Sequence variants of a minibinder against a Bacillales DUF2750 protein

The site on this DUF2750 domain-containing protein from Bacillales posed a problem of mixed chemistry. Charged side chains, aromatic rings and exposed loop backbone lay close together, so a binder had to cover nonpolar surface while compensating polar groups for the water they lost. The starting design was a 91-residue minibinder.

Target sequence: MSQASAQYHAFIQGIVVHKKVWTLKDDGGFPTSTNLNGETVLPFWSLESKVVKIIKKVHAYRDFQPYEIKLEDFINKWITGLEEDGLYVGVNWSGKKATGYDVKPNELLEHITYELEKY

Starting binder sequence: RLEEALRFLRRALAHVVAGEPGYSLSVRLIDSRAGDRVSIRIRRPPGPDEDEESEARRKIFQVWLSDLSPAEQRELLDLVARAQAALAAAA

The two are predicted to dock like this:
Amino acid sequence: MSQASAQYHAFIQGIVVHKKVWTLKDDGGFPTSTNLNGETVLPFWSLESKVVKIIKKVHAYRDFQPYEIKLEDFINKWITGLEEDGLYVGVNWSGKKATGYDVKPNELLEHITYELEKY
Amino acid sequence: RLEEALRFLRRALAHVVAGEPGYSLSVRLIDSRAGDRVSIRIRRPPGPDEDEESEARRKIFQVWLSDLSPAEQRELLDLVARAQAALAAAA
Repeated sequence: MSQASAQYHAFIQGIVVHKKVWTLKDDGGFPTSTNLNGETVLPFWSLESKVVKIIKKVHAYRDFQPYEIKLEDFINKWITGLEEDGLYVGVNWSGKKATGYDVKPNELLEHITYELEKY
Repeated sequence: RLEEALRFLRRALAHVVAGEPGYSLSVRLIDSRAGDRVSIRIRRPPGPDEDEESEARRKIFQVWLSDLSPAEQRELLDLVARAQAALAAAA
């Protein structure tokens, strides 16, 4: 199992168990980046500790702060907003280069919904 | 939440209206299935020690109107309209 695949699975499981999703924010909003496919991506994490690691390891993010989102708000507002804005979701990016899977919001929602049905 | 949105929008607009190269701003009122929202996007030029692909050069800020009182909604929408007019005039 690749590192990206393991992080994706950990994301889905983690947000369902903890009922929260994490991103990062400064006083000017939520940062996006462009990946190699030309997609505009907003990253999210399953744990605050993962965000803290990224802030410490990735120079571009050093002045941002973890930002908590309730899972209910993520599902009911953020997914729809990201889809409408043409944004992709970066999932549990890790390492100094902040790499990982970037997925369509509605695809991510399908996987979250499936995981929720197990409980 | 409204104060953050107003501050962010005013700051971003000042950069674009001043004609600073490399800045761009998009302000949209969106009739979303999740309720009406304002979406603000800004791109800034890279800093002195950043390359062109540096992370976090682009930011987004969103406000769902359902999170605001009716008075707050009117205030935000008024500022959005003025910002859109200023951006159109600057183009």

Nothing was measured in a laboratory: the structures were computed, and each effect was judged from how a prediction model rated the interface. Every trial applied a mutation to the baseline, meaning the best design up to that point. Residues belong to the binder unless marked as the target's.

Trial 1, A56E, gave a large predicted loss. The loop alanine had rested against target Y61 and F64, and the glutamate variant could not be placed on the target with confidence. The likely cause was the cost of bringing a carboxylate out of water and onto an aromatic patch.

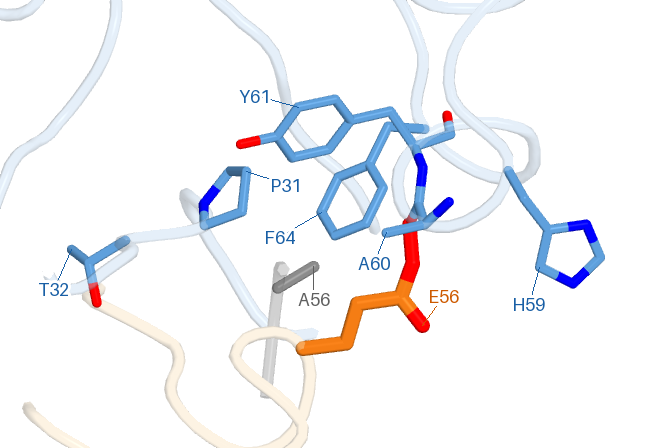
A56E near target A60, Y61 and F64, with the old side chain in gray, the new one in orange and target residues in blue. These views use one predicted model apiece and draw its polar contacts as dashes; the text follows the consensus of the predictions, so the two can differ.

In trial 2, S39Y ranked lower than the baseline. This serine on the second strand had hydrogen-bonded to target D85, whereas tyrosine left the binding mode uncertain. Tyrosine also has a hydroxyl, but its ring probably held that group too far out to make the same bond.

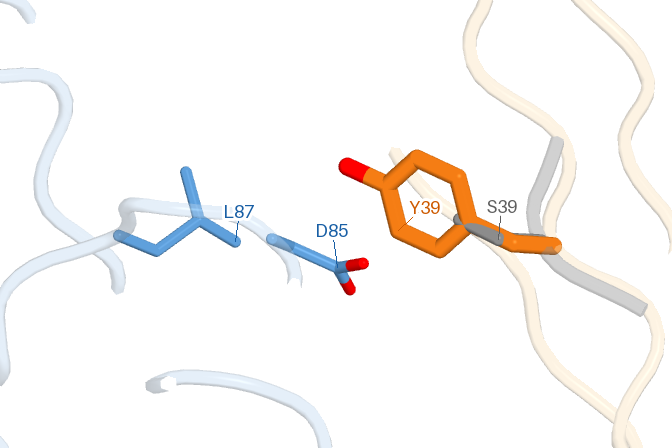
S39Y beside target D85 and L87.

Trial 3, R57I, left predicted affinity essentially unchanged and was not kept. The loop arginine had no consistent partner, while isoleucine lay against target P31 and Y61. Nearby, A56 lost contact with target F64 and R58 lost its hydrogen bond to target T34, which may have offset the added packing.

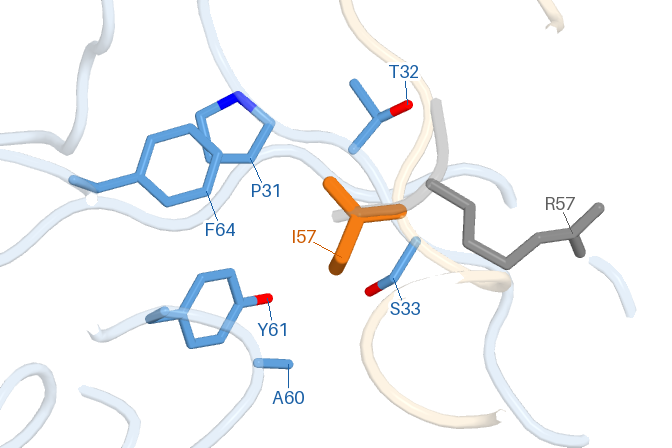
R57I with target P31, T32, Y61 and F64.

With A34T in trial 4, predicted affinity decreased sharply. Alanine in this loop had sat against T80 on a target helix, and no reliable complex emerged with threonine. The fit may have allowed a methyl group but not a branched side chain.

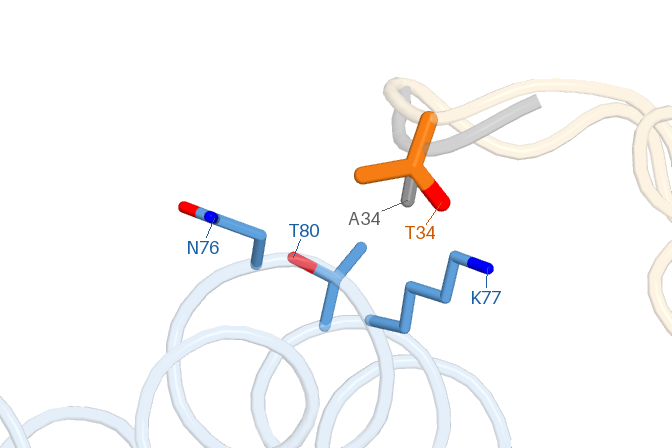
A34T near target N76, K77 and T80.

W64L, in trial 5, came out far behind in the prediction. The tryptophan on the third strand had covered target K77 and W78, and the leucine variant had no well-defined position on the target. An indole offers a broad face to both a lysine's hydrocarbon stem and another ring, which leucine was presumably too small to replace.

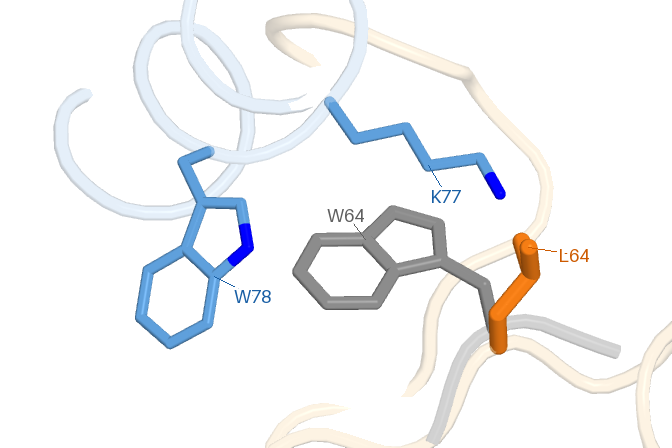
W64L laid onto the earlier design's pose, beside target K77 and W78.

Trial 6, F8L, produced a large predicted gain and became the baseline. Both residues at this first-helix position lay against target G28. The differences appeared on the third strand, where I60 moved from target F30 to target T32 and L87, and F61 took up contact with target F30. The smaller leucine may have fitted the glycine loop better and let the strand settle.

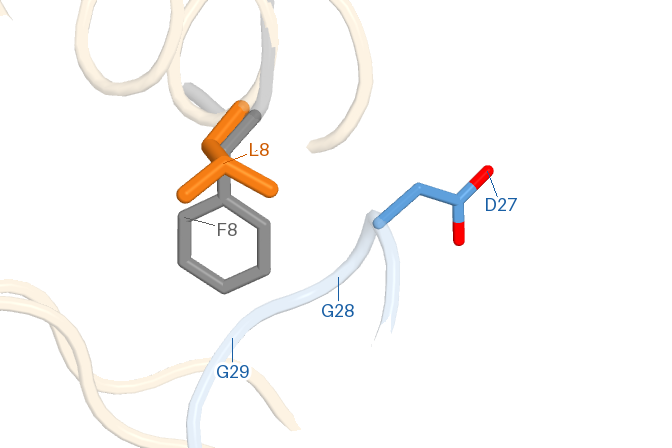
F8L next to target D27, G28 and G29.

In trial 7, E4W was expected to reduce affinity greatly. The glutamate on the first helix had formed a salt bridge with target K25, and tryptophan merely leaned on that lysine. A56 also lost contact with target Y61, and R58 lost a backbone hydrogen bond to target T32. Nonpolar bulk appeared to be a poor substitute for the charge pair.

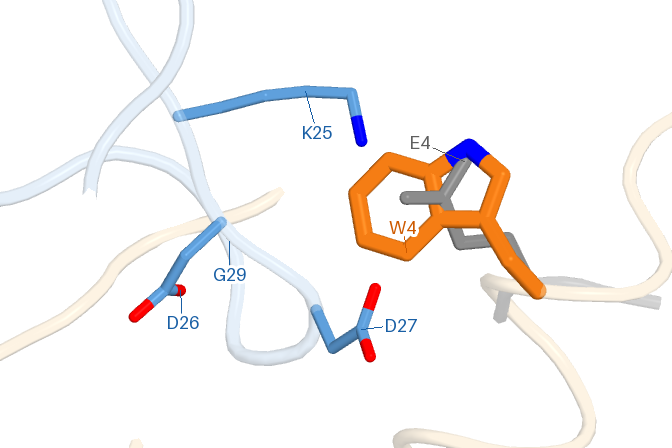
E4W with target K25, D26, D27 and G29.

Predicted affinity increased with I42N in trial 8, and the mutation joined F8L in the baseline. Isoleucine on the second strand had only grazed target G28, whereas asparagine hydrogen-bonded to its backbone. Glycine leaves its main chain accessible, so a short amide plausibly satisfied a polar group that isoleucine could not. I60 also exchanged contact with target T32 for target L42.

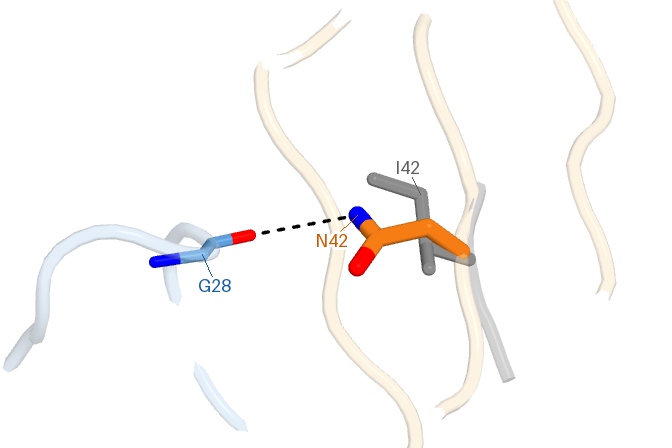
I42N beside target G28.

Trial 9, R11K, ranked level with the baseline, so arginine stayed. From the first helix, arginine had hydrogen-bonded to the backbone of target D27, and lysine instead formed a salt bridge with its side chain. Either cation seemed able to serve this acidic loop.

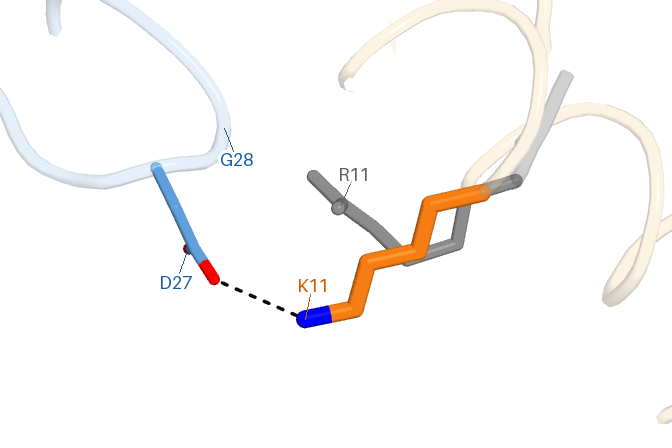
R11K near target D27 and G28.

Trial 10, R37K, ranked far lower. Arginine on the second strand had lain over target G81, hydrogen-bonded to its backbone and formed salt bridges with target E84 and D85. Lysine preserved these contacts except the bridge to target E84. Among other shifts, A56 lost a backbone hydrogen bond to target T32. The broad guanidinium group could probably span the acids in a way that a compact ammonium group could not.

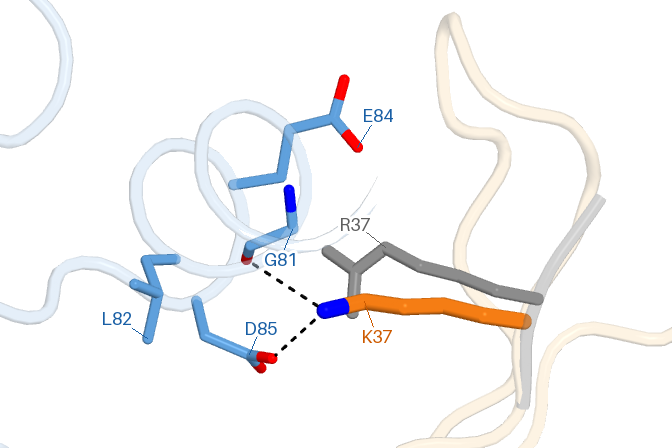
R37K among target G81, L82, E84 and D85.

R37N, in trial 11, brought a large predicted loss. The arginine's network with target G81, E84 and D85 gave way to a complex too uncertain to interpret. Asparagine is short and neutral, and together with the lysine result this suggested a need for arginine's combination of reach, charge and shape.

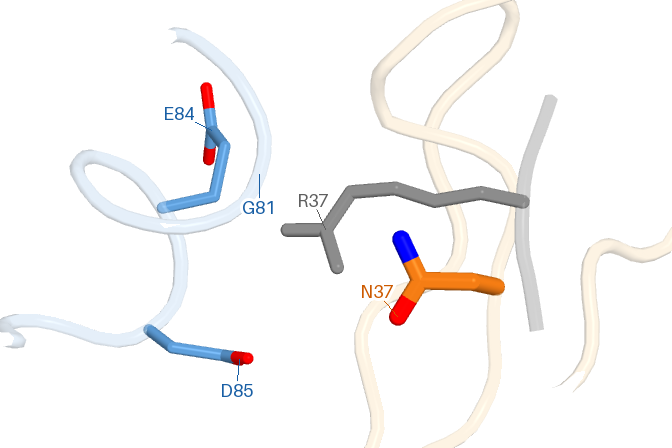
R37N with target G81, E84 and D85.

In trial 12, R41Q made no appreciable difference to the prediction and was not carried forward. The second-strand arginine had hydrogen-bonded to the backbone of target D85, which glutamine scarcely reached. That bond may have mattered little, or a new hydrogen bond from E55 to target S33 may have compensated.

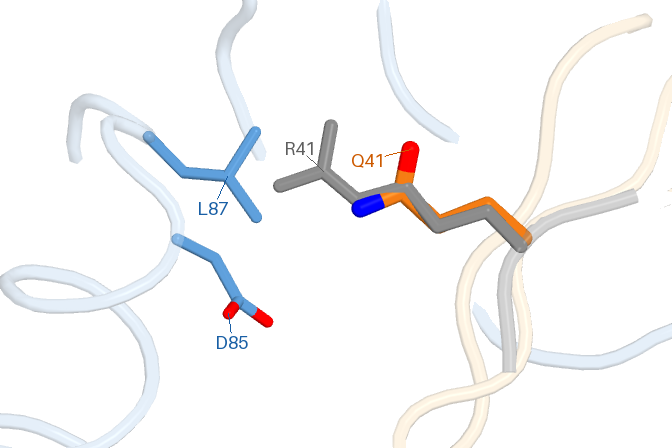
R41Q next to target D85 and L87.

For S32Y in trial 13, predicted affinity decreased steeply. The loop serine had hydrogen-bonded to target E84, and the tyrosine variant could not be docked reliably. As at position 39, a small hydroxyl side chain seemed to suit the close approach to an acid better than a bulky ring.

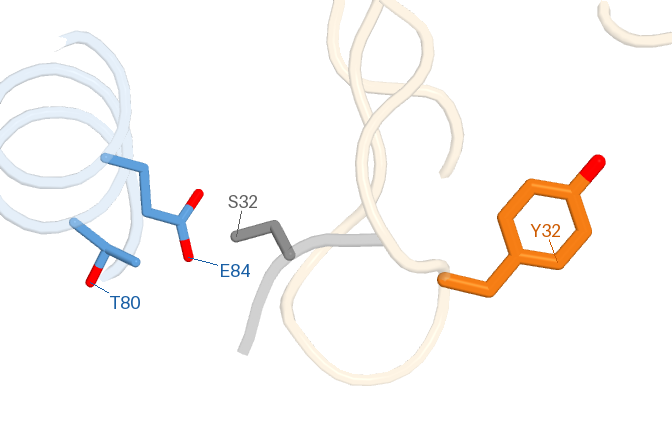
S32Y laid onto the earlier design's pose, near target T80 and E84.

Trial 14, Q62M, came out far behind the baseline in the prediction. Glutamine on the third strand had only brushed target W78 and G81. Methionine packed against target W78, as did W64, but the contacts of E55 with target S33, A56 with target T32 and R58 with target T34 were disrupted. The local packing may have come at the price of displacing that stretch of the binder.

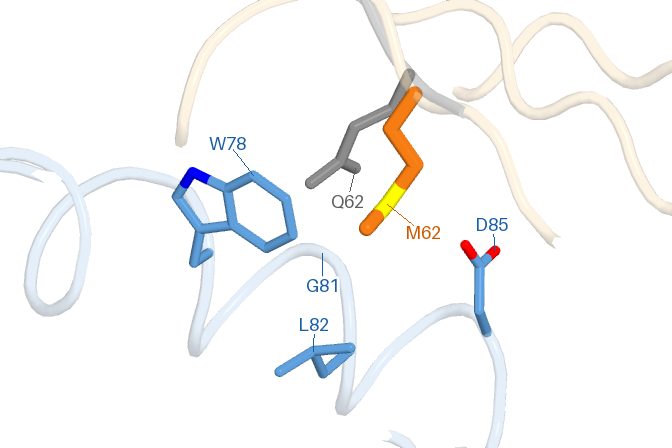
Q62M with target W78, G81, L82 and D85.

L8S, in trial 15, was expected to reduce affinity. Serine still touched target G28 and added a hydrogen bond to its backbone, but A56 lost its backbone bond to target T32 and I60 left target L42. Since phenylalanine and serine both ranked below leucine, a medium-sized nonpolar residue probably spaced the helix best against this loop.

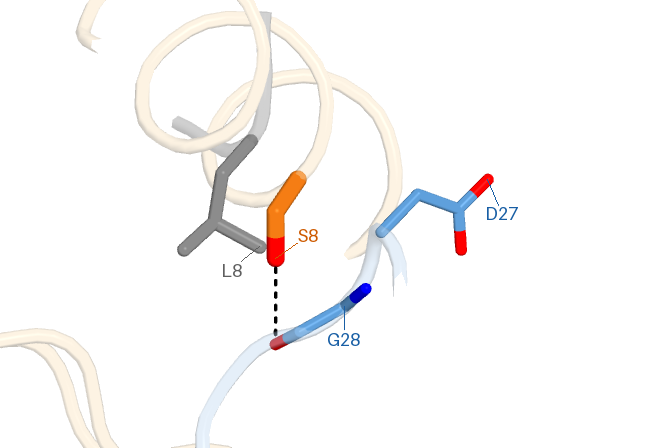
L8S beside target D27 and G28.

Trial 16, R41K, was neutral in the prediction, and the baseline stood. Lysine rested against target D85 without the arginine's hydrogen bond to the backbone. In agreement with the glutamine variant, this implied that the bond was dispensable.

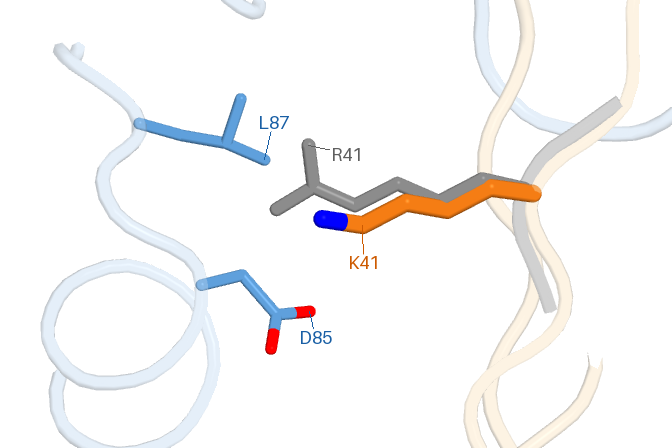
R41K near target D85 and L87.

In trial 17, A56L ranked about the same as the baseline and was not adopted. Leucine retained the packing against target A60, Y61 and F64 and also reached target P31, but the backbone bond to target T32 disappeared, along with the contacts of I60 with target L42 and L87. The position evidently had room for a larger residue, which pointed to charge rather than size as the difficulty with glutamate.

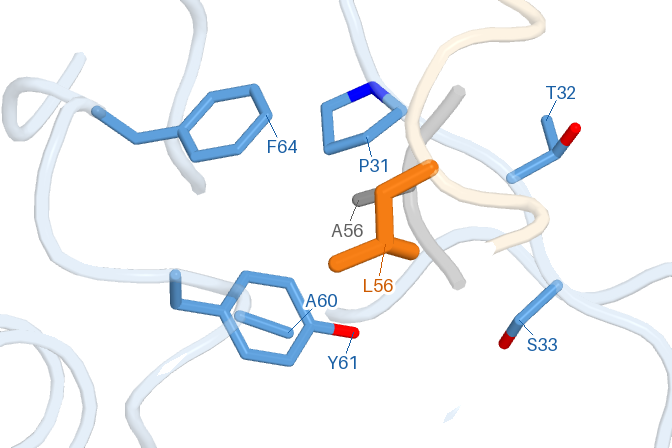
A56L among target P31, T32, A60, Y61 and F64.

Trial 18, E55P, came out ahead in the prediction and was kept. The loop glutamate had touched target S33 and hydrogen-bonded to the backbone of target T34. Proline lay against target A60 instead, and W64 lost a contact with target G81. These contacts alone did not explain the gain, although proline may have stiffened the loop in a suitable shape.

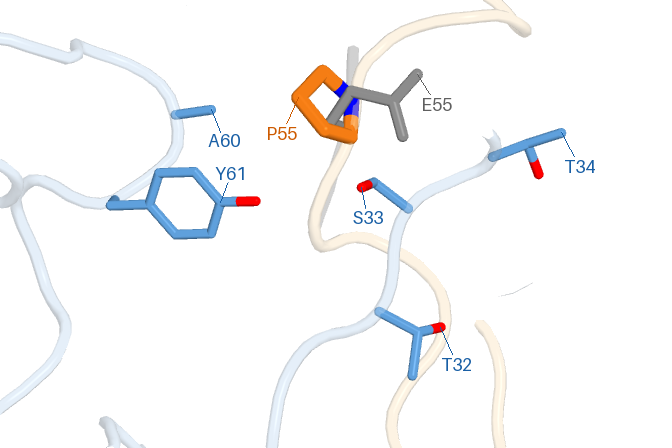
E55P with target S33, T34, A60 and Y61.

The best design overall carried F8L, I42N and E55P. It ranked far higher than the starting design, and its interface was predicted with confidence.

Final binder sequence: RLEEALRLLRRALAHVVAGEPGYSLSVRLIDSRAGDRVSIRNRRPPGPDEDEESPARRKIFQVWLSDLSPAEQRELLDLVARAQAALAAAA

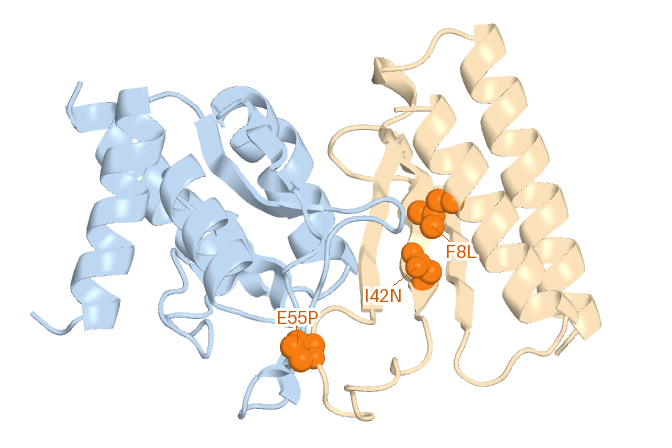
The final complex, with the target in pale blue, the binder in pale orange and the side chains changed by F8L, I42N and E55P as orange spheres.

Taken together, the predictions favored a binder that met each part of the site with matching chemistry. Along the target's helical segment, they favored arginine at 37 to span target E84 and D85, small serines at 32 and 39 beside those acids, alanine at 34 against target T80, and tryptophan at 64 over target K77. Around the glycine loop, they favored glutamate at 4 for target K25, with a medium-sized nonpolar residue at 8 and a short amide at 42 for target G28. Near target A60, Y61 and F64, they favored proline at 55 and a nonpolar residue at 56. In the final model, the backbones of A56, R58 and I60 paired with target T32 and F30, while R28, K59 and D67 formed salt bridges with target D85, D26 and K77, respectively, although of these binder positions only 56 was varied.

Positions 11, 41 and 57 tolerated the substitutions tried. The predictions disfavored added bulk at 32, 34 and 39, a negative charge at 56, phenylalanine or serine at 8, methionine at 62, and the replacements tried for E4, R37 and W64, including even lysine at 37. New nonpolar contacts brought no predicted benefit at 56, 57 or 62, where they came with the loss of existing hydrogen bonds to target T32 or T34.